# A minibinder for the helical face of a Lactococcus mobilisation protein

The surface this binder covers is a long helical face of a bacterial mobilisation domain-containing protein from Lactococcus. Hydrophobic side chains run along it, interspersed with charged and polar ones. The binder, a 73-residue miniprotein, lays its first helix on this face and extends the contact with its N-terminal loop.

Target sequence: MNDAERFRDKHVHFMTTAEEKSQLKKNMRQAGYETLGSYLLKMGLEGIIINVDFSELRGALGDIGSLRNEFNRIGNNINQVTKHVNESKEIDAMDVYLLQEEVDRLKKQIEQFEKNVVARFNEKLRQLGVN

Starting binder sequence: NNFDFSKGDFTPSELEQIDRANERQYRKLKLQIRMLELLLQIIKAQIDPDGTDAEIARLKAELAAVAAEYAAE

The two are predicted to dock like this:
Amino acid sequence: MNDAERFRDKHVHFMTTAEEKSQLKKNMRQAGYETLGSYLLKMGLEGIIINVDFSELRGALGDIGSLRNEFNRIGNNINQVTKHVNESKEIDAMDVYLLQEEVDRLKKQIEQFEKNVVARFNEKLRQLGVN
Amino acid sequence: NNFDFSKGDFTPSELEQIDRANERQYRKLKLQIRMLELLLQIIKAQIDPDGTDAEIARLKAELAAVAAEYAAE
């Protein structure tokens, strides 16, 4: 069996307390690393910890979902009101038409907002080196 | 608010500007939904046999206040 030449062929050794080692392992896992060697080398050479927190995206998507639910409820109620107004003739048909135009405009604005939020988060990932 | 994310060279100031624009847009969308909801309540009160002029006036005043808030954004 041929002995493969290793690019990294030097050892680094140092001592820690049990608490320090436990904290290093916690930090390693929080940063998404599986070995202390790879984690510490990255930290020592680059001095940057990459930690991606998806809670901000989940919050923003939850807010968008709430907007869509409110919008859909209003749309359904408008359809019911339109039927009643046509029967009673107490409300101008132009007012109902203008209301429908606002609903259509708002739908497009919600869709564009979602795209902007996702794109902004993807740019954050790109700048952190997570593509 | 349409940002060109394909350019790839965003400064921290530009990213903050995008974040503020997204926050403002969210507040504006909430106000627009509230205004539509109030308009719907006004129409329902106008066609309801049990509807009162006082309730319609209250809803119209609230709609005017929300519209002013939206215009200030």
């Amino acid at each position: 069996m041929n002995d493969a030449e290793r690019f990294r062929d030097k050892h680094v050794h140092f001592m820690t307390t049990a608490e320090e080692k436990s904290q290093l392992k916690k930090n390693m896992r929080q940063a998404g690393y599986e070995t202390l060697g790879s984690y510490l080398l990255k930290m020592g050479l680059e001095g940057i910890i990459i930690n991606v927190d998806f809670s901000e995206l989940r919050g923003a998507l939850g807010d968008i979902g709430s907007l869509r639910n409110e919008f859909n409820r209003i749309g359904n109620n408008i359809n019911q009101v339109t039927k009643h107004v046509n029967e009673s003739k107490e409300i101008d048909a132009m007012d109902v038409y203008l209301l429908q135009e606002e609903v259509d405009r708002l739908k497009k604005q919600i869709e564009q907002f979602e795209k902007n939020v996702v794109a902004r988060f993807n740019e954050k990932l790109r700048q952190l080196g997570v593509n | 608010n349409n940002f060109d994310f394909s350019k790839g060279d965003f400064t921290p100031s530009e990213l903050e500007q995008i974040d503020r624009a997204n926050e403002r847009q969210y507040r504006k969308l909430k106000l627009q939904i509230r205004m539509l909801e109030l308009l719907l309540q006004i129409i329902k009160a106008q066609i309801d046999p049990d509807g009162t002029d006082a309730e319609i006036a209250r809803l119209k005043a609230e709609l005017a206040a929300v519209a002013a808030e939206y215009a200030a954004e």

All structures here are computed, and every verdict on binding comes from a prediction about the interface, not from a measurement. Each candidate carries mutations in the binder and is compared with the reference, the best design so far, from which it is made.

## Methionine in place of Asn22, isoleucine in place of Gln25, glutamine in place of Ile47

All three sit in the binder's first helix. Asn22 grazes the target around Phe113, Gln25 rests on that ring, and Ile47 meets target His84 and Ile91. The candidate scores below the reference. No reliable pose emerges, so the loss cannot be traced to any one mutation.

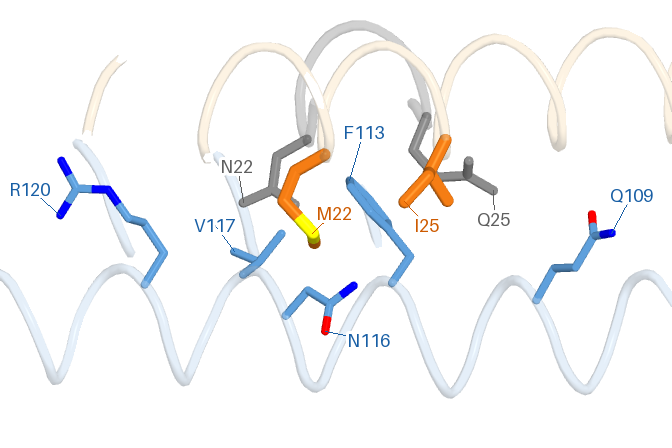
Methionine and isoleucine (new, orange) in place of Asn22 and Gln25 (old, gray), overlaid on the reference pose near target Phe113 and Val117 (blue). Dashes in these pictures mark polar contacts in a single prediction; some don't hold up in repeat predictions, and the text doesn't count them.

## Asparagine in place of Asp9

Asp9, in the binder's loop, has no lasting contact with the target. Removing its charge is predicted to diminish binding. The binder can no longer be placed with confidence, a result the contacts do not explain.

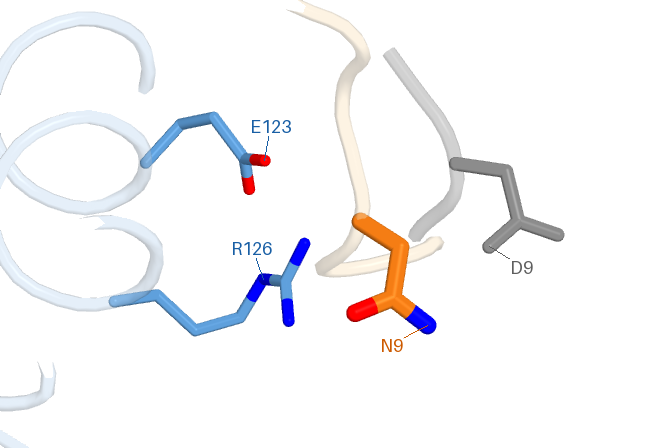
Asparagine in place of Asp9, overlaid near target Glu123 and Arg126.

## Asparagine in place of Asp9, phenylalanine in place of Leu29, lysine in place of Leu36

The same loop mutation now accompanies two in the helix. Leu29 lies among target Leu67, Gln109, Ile110 and Phe113, and Leu36 against Ile74 and Val103. The predicted gain is large, and this candidate becomes the reference.

Phe29 keeps the leucine's partners and may fill the space between them better. Lys36 lies along target Ile74 and Leu99 and forms a salt bridge with Glu102, a setting that suits a hydrocarbon chain with a charged tip. Asn9 only brushes the target. The helix mutations are the likelier contributors, though neither is tested alone.

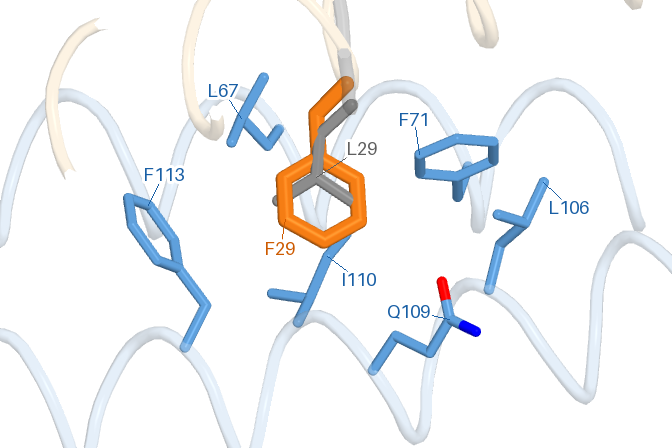
Phenylalanine in place of Leu29, among target Leu67, Ile110 and Phe113.

## Isoleucine in place of Asp19, glutamate in place of Ile33, valine in place of Ile47

Along the helix, Asp19 pairs with target Arg120, Ile33 touches Leu67, Glu70 and Phe71, and Ile47 meets His84, Ser88 and Ile91. The combination is predicted to be severely damaging. It gives no dependable pose; plausible causes are the lost salt bridge and a new acid beside target Glu70.

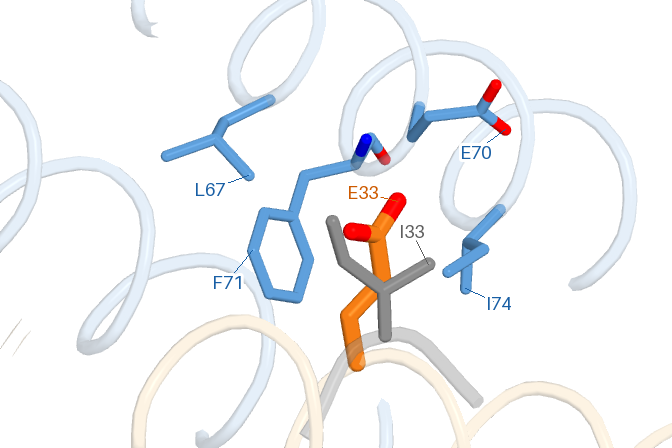
Glutamate in place of Ile33, overlaid near target Leu67, Glu70 and Phe71.

## Histidine in place of Asn2, tyrosine in place of both Asn9 and Lys44

In the loop, Asn2 hydrogen-bonds to target Asn116 and Asn9 skims Glu123 and Arg126; in the helix, Lys44 leans on target Val81. This candidate scores far below the reference. Its placement is uncertain, and any of the three new rings might be hard to accommodate.

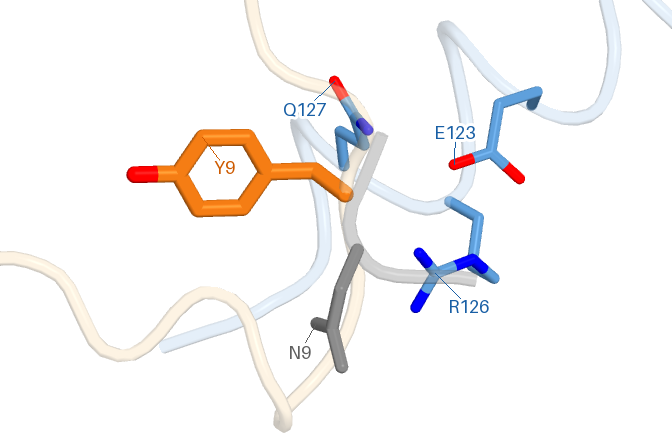
Tyrosine in place of Asn9, overlaid near target Glu123, Arg126 and Gln127.

## Threonine in place of Ile33

Ile33 faces target Leu67, Glu70 and Phe71 from the middle of the helix. This single mutation brings a large predicted loss. No convincing complex is modelled, but a hydroxyl may be unwelcome beside the target's leucine and phenylalanine, and threonine is also a poorer helix former.

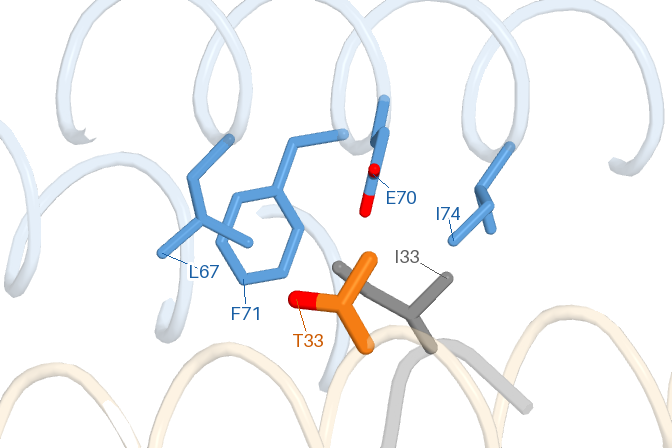
Threonine in place of Ile33, beside target Leu67, Glu70 and Phe71.

## Leucine in place of Phe10, valine in place of Phe29, tyrosine in place of Leu40

Loop residue Phe10 rests on target Glu123, its backbone hydrogen-bonded to Gln127. In the helix, Phe29 sits between target Leu67 and Phe113, and Leu40 against Asn77, Ile78 and Val81. The set is predicted to diminish binding sharply. The pose is unresolved; shrinking two aromatic residues could leave gaps, while tyrosine could crowd its site.

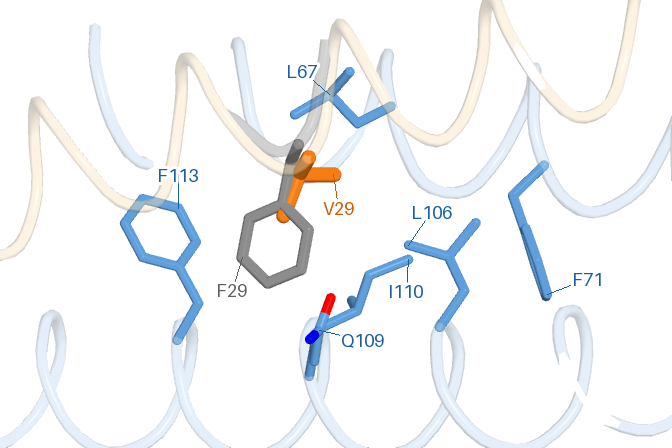
Valine in place of Phe29, among target Leu67, Ile110 and Phe113.

## Lysine in place of Leu15, leucine in place of Ile18, methionine in place of Ile47

Early in the helix, Leu15 and Ile18 both press on target Arg120, while Ile47 reaches His84, Ser88 and Ile91 at the far end. A large predicted loss follows, with no settled pose. Repulsion between the new lysine and target Arg120 is one possible cause.

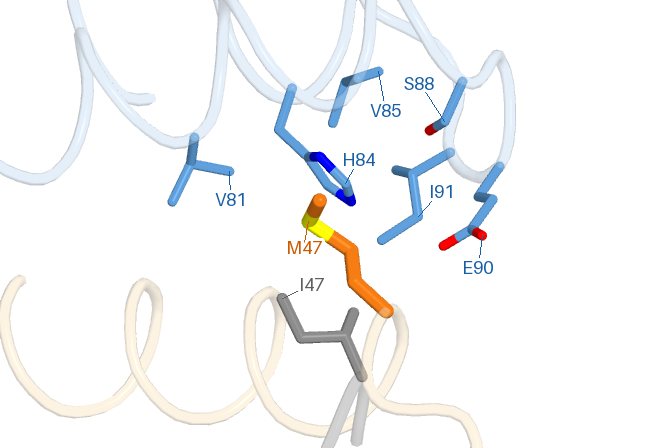
Methionine in place of Ile47, near target His84, Ser88 and Ile91.

## Tyrosine in place of Gly8

Gly8, in the loop, makes only glancing contact with target Arg126. The candidate scores far below the reference and cannot be positioned reliably. Glycine permits backbone turns that other residues resist, so the loop may need its flexibility or its small size.

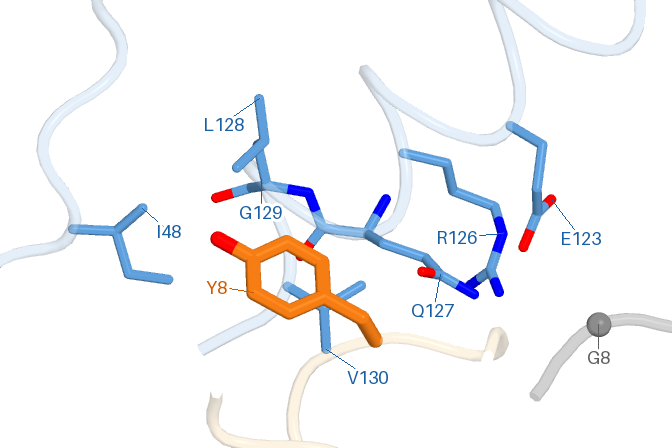
Tyrosine in place of Gly8, overlaid near target Arg126 and Gln127.

## Leucine in place of Phe29, arginine in place of Lys30

Phe29 contacts target Leu67, Gln109, Ile110 and Phe113, while its helix neighbour Lys30 just reaches Leu67. The pair is predicted to be highly damaging, and no trustworthy pose results. Since arginine preserves the charge, losing the aromatic ring is the more plausible cause, although the two effects are not separated.

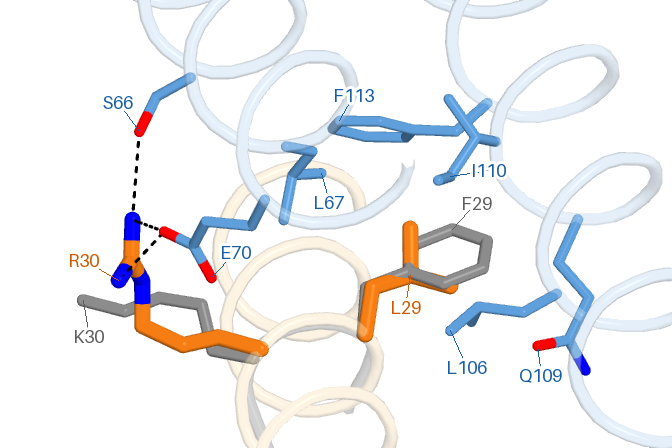
Leucine and arginine in place of Phe29 and Lys30, near target Leu67, Glu70 and Phe113.

## Histidine in place of Glu37, glutamate in place of Ile43

Helix residue Glu37 forms a salt bridge with target Arg73 and touches Ile74, close to the like charge of Glu70. Further along, Ile43 contacts target Ile91. The predicted loss is large. The arrangement is unclear, but losing the bridge and charging a hydrophobic contact may outweigh any relief of repulsion.

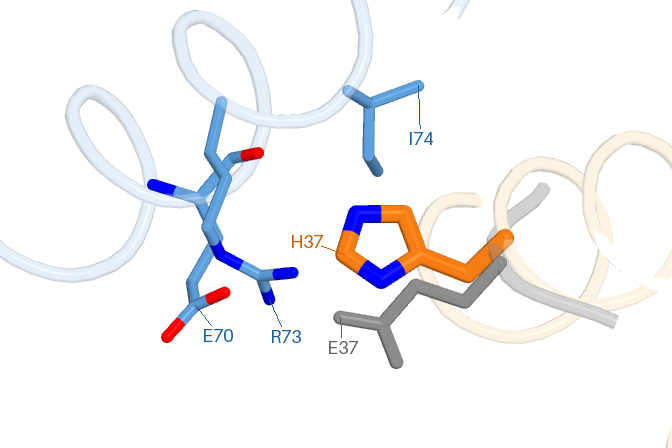
Histidine in place of Glu37, overlaid near target Glu70, Arg73 and Ile74.

## Isoleucine in place of both Leu15 and Leu40, aspartate in place of Asn22

On the helix, Leu15 meets target Arg120, Asn22 meets Phe113, and Leu40 meets Asn77, Ile78 and Val81. These mutations are predicted to diminish binding greatly. No pose is well supported. Sizes hardly change, so altered branching or a charge beside the target's aromatic ring may be responsible.

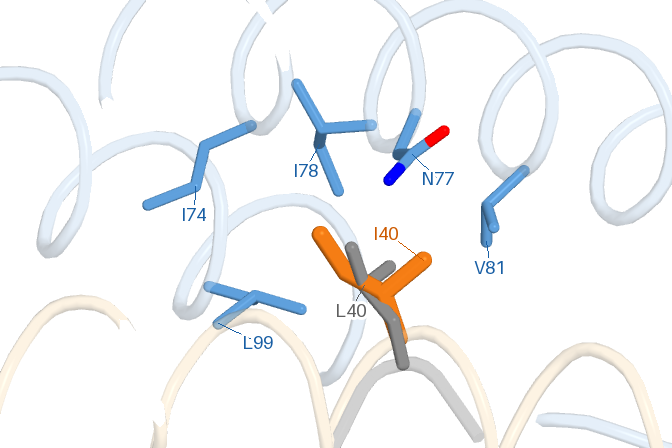
Isoleucine in place of Leu40, beside target Asn77, Ile78 and Val81.

## Arginine in place of Gly8, tyrosine in place of Gln32, tryptophan in place of Ile33

Loop residue Gly8 lies near target Arg126; in the helix, Gln32 touches target Leu106, and Ile33 touches Leu67, Glu70 and Phe71. The result scores far below the reference, without a credible pose. All three residues grow, which suggests crowding.

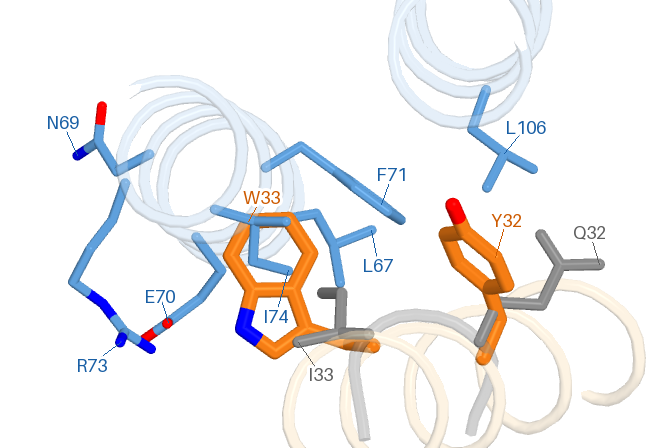
Tyrosine and tryptophan in place of Gln32 and Ile33, overlaid near target Glu70, Phe71 and Leu106.

## Lysine in place of Leu39

Leu39, one helical turn from Lys36, rests on target Leu99. The mutation is predicted to boost binding and is carried into a new reference.

Lys39 keeps the contact with target Leu99 and adds a salt bridge to Glu102, which now pairs with both lysines. Nearby, binder Lys36 gains contact with target Val103, and binder Ile43 with Val96. The benefit probably comes from adding a complementary charge while retaining nonpolar packing.

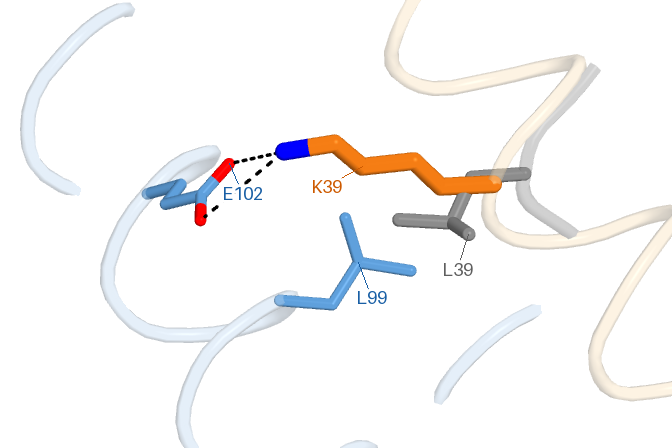
Lysine in place of Leu39, beside target Leu99 and Glu102.

## Histidine in place of Asn22

Asn22 lies on the helix against target Phe113. Histidine here is predicted to be very damaging and leaves the binder's position in doubt. Its rigid, polar ring may fit poorly where the smaller amide sits.

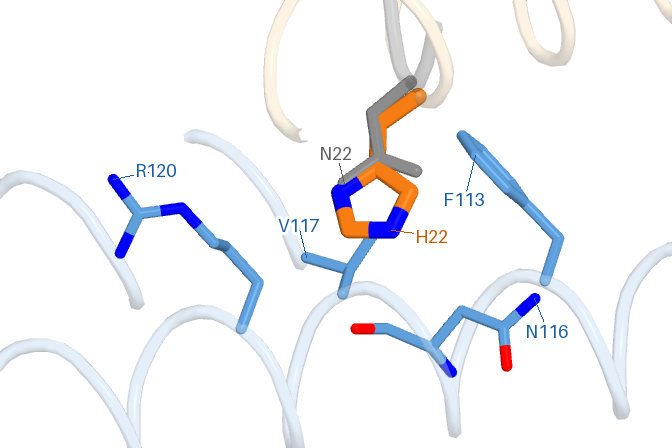
Histidine in place of Asn22, overlaid near target Phe113, Val117 and Arg120.

## Glutamate in place of Asn2, alanine in place of Ile33

Asn2 hydrogen-bonds from the loop to target Asn116, and Ile33 contacts Leu67, Glu70 and Phe71 from the helix. Together the mutations are predicted to be advantageous, and both pass into the reference.

Glu2 lies against target Gln112 and hydrogen-bonds to it. Ala33 retains target Glu70 and Phe71 but gives up Leu67. Binder Glu37 is no longer close to the like charge of target Glu70, and also loses contact with Ile74. Small, nonpolar and helix-favoring, alanine may let the helix settle without introducing a polar group as threonine does. Either mutation could account for the gain.

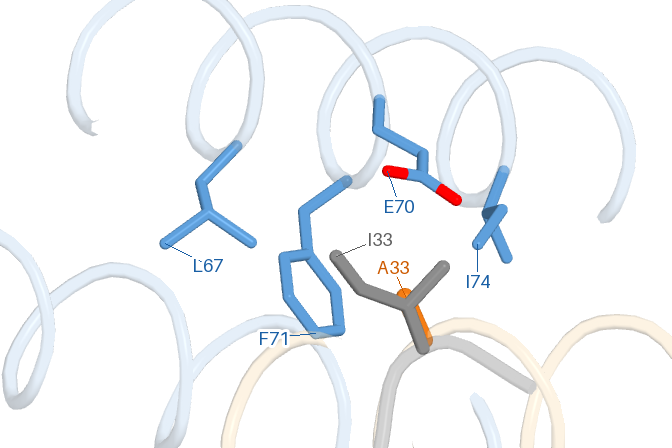
Alanine in place of Ile33, beside target Leu67, Glu70 and Phe71.

## Serine in place of Asn1, glutamine in place of Asn9

In the loop, Asn1 makes a backbone hydrogen bond with target Asn116, and Asn9 grazes Arg126. The pair is predicted to be tolerated, scoring about level with the reference, which stays. Ser1 only skims target Gln112 and Asn116, and Gln9 finds no regular partner, suggesting that the original contacts contribute little.

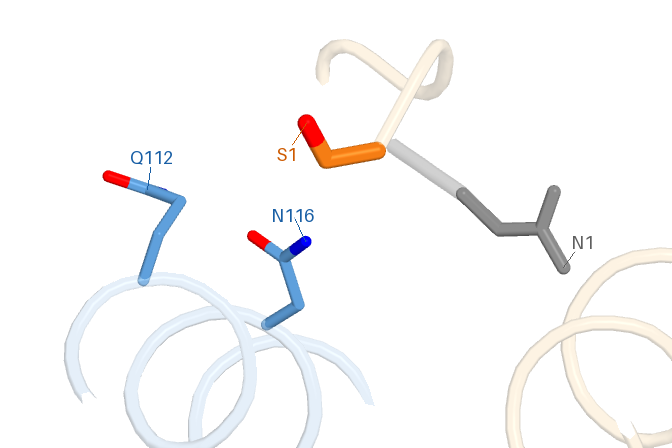
Serine in place of Asn1, near target Gln112 and Asn116.

## Tyrosine in place of Asn9, threonine in place of Asp19

Loop residue Asn9 lightly touches target Arg126, while helix residue Asp19 holds the salt bridge to Arg120. The candidate shows a large predicted loss.

The binder shifts. Tyr9 hydrogen-bonds to target Lys42 and touches Leu128, Thr19 scarcely reaches target Glu56, and binder Phe5 leaves Ala119, Arg120 and Glu123. The new contacts apparently fail to replace those lost around target Arg120.

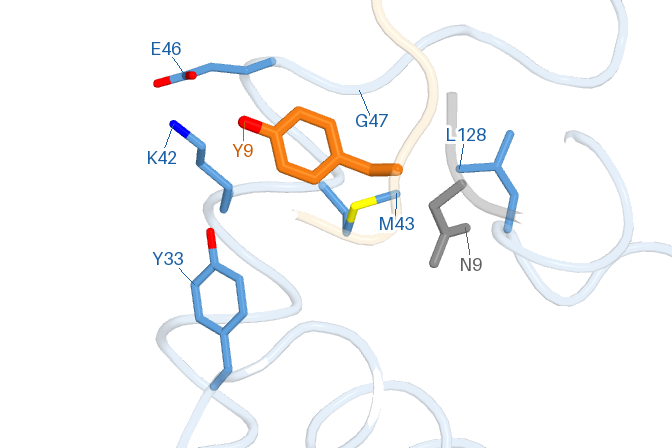
Tyrosine in place of Asn9 near target Lys42 and Leu128, with the old binder laid onto the new pose.

## Leucine in place of Asn22

The amide of Asn22 sits against target Phe113. Leucine is predicted to be tolerated, with no clear change, so the reference is kept. The pose differs, however, with Leu22 against target Val117, Val118 and Phe121. A nonpolar side chain may favor this other patch, so the tie says little about its fit in the original pose.

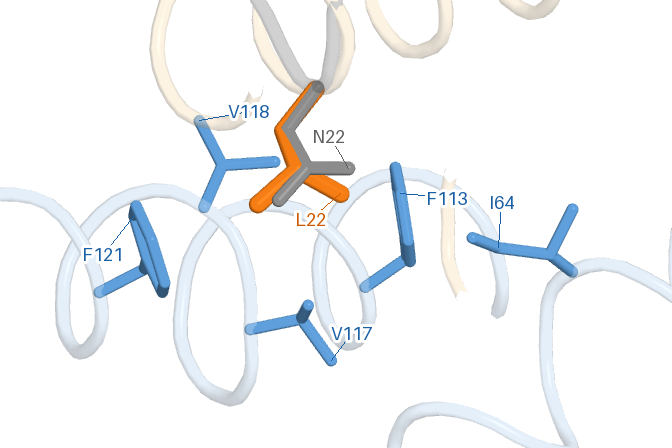
Leucine in place of Asn22 near target Val117, Val118 and Phe121, with the old binder laid onto the new pose.

## The resulting design and what the target favors

The best design is the candidate that introduces Glu2 and Ala33, inheriting Asn9, Phe29, Lys36 and Lys39. It scores far above the start, and its interface is predicted with confidence.

Final binder sequence: NEFDFSKGNFTPSELEQIDRANERQYRKFKLQARMKELKLQIIKAQIDPDGTDAEIARLKAELAAVAAEYAAE

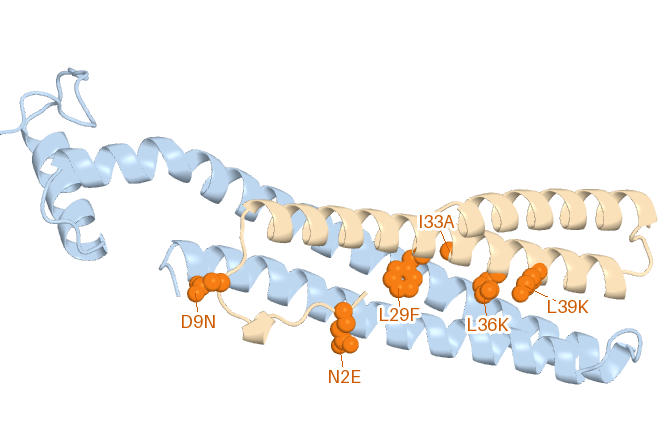
The whole final complex, with the target pale blue, the binder pale orange and side chains that differ from the start as orange spheres.

At the centre, the predictions favor an aromatic residue at binder position 29, joining Tyr26 against target Leu67 and Phe113. Position 33 suits a nonpolar side chain, and alanine is enough. Lysines at 36 and 39 cover target Leu99 while pairing with Glu102. Beyond them, binder Leu40, Ile43 and Ile47 supply aliphatic contacts with target Ile78, Val96 and Ile91, respectively. At the other end, the favored designs surround target Arg120 with hydrophobic Phe5, Leu15 and Ile18 and acidic Asp19, and keep Phe10 on target Glu123.

The clearest things to avoid, each a large predicted loss on its own, are tyrosine at binder position 8, histidine at 22 and threonine at 33. Less directly, combined mutations argue against shrinking Phe29, placing charge or great bulk at 33, and giving up the salt bridge to target Arg120.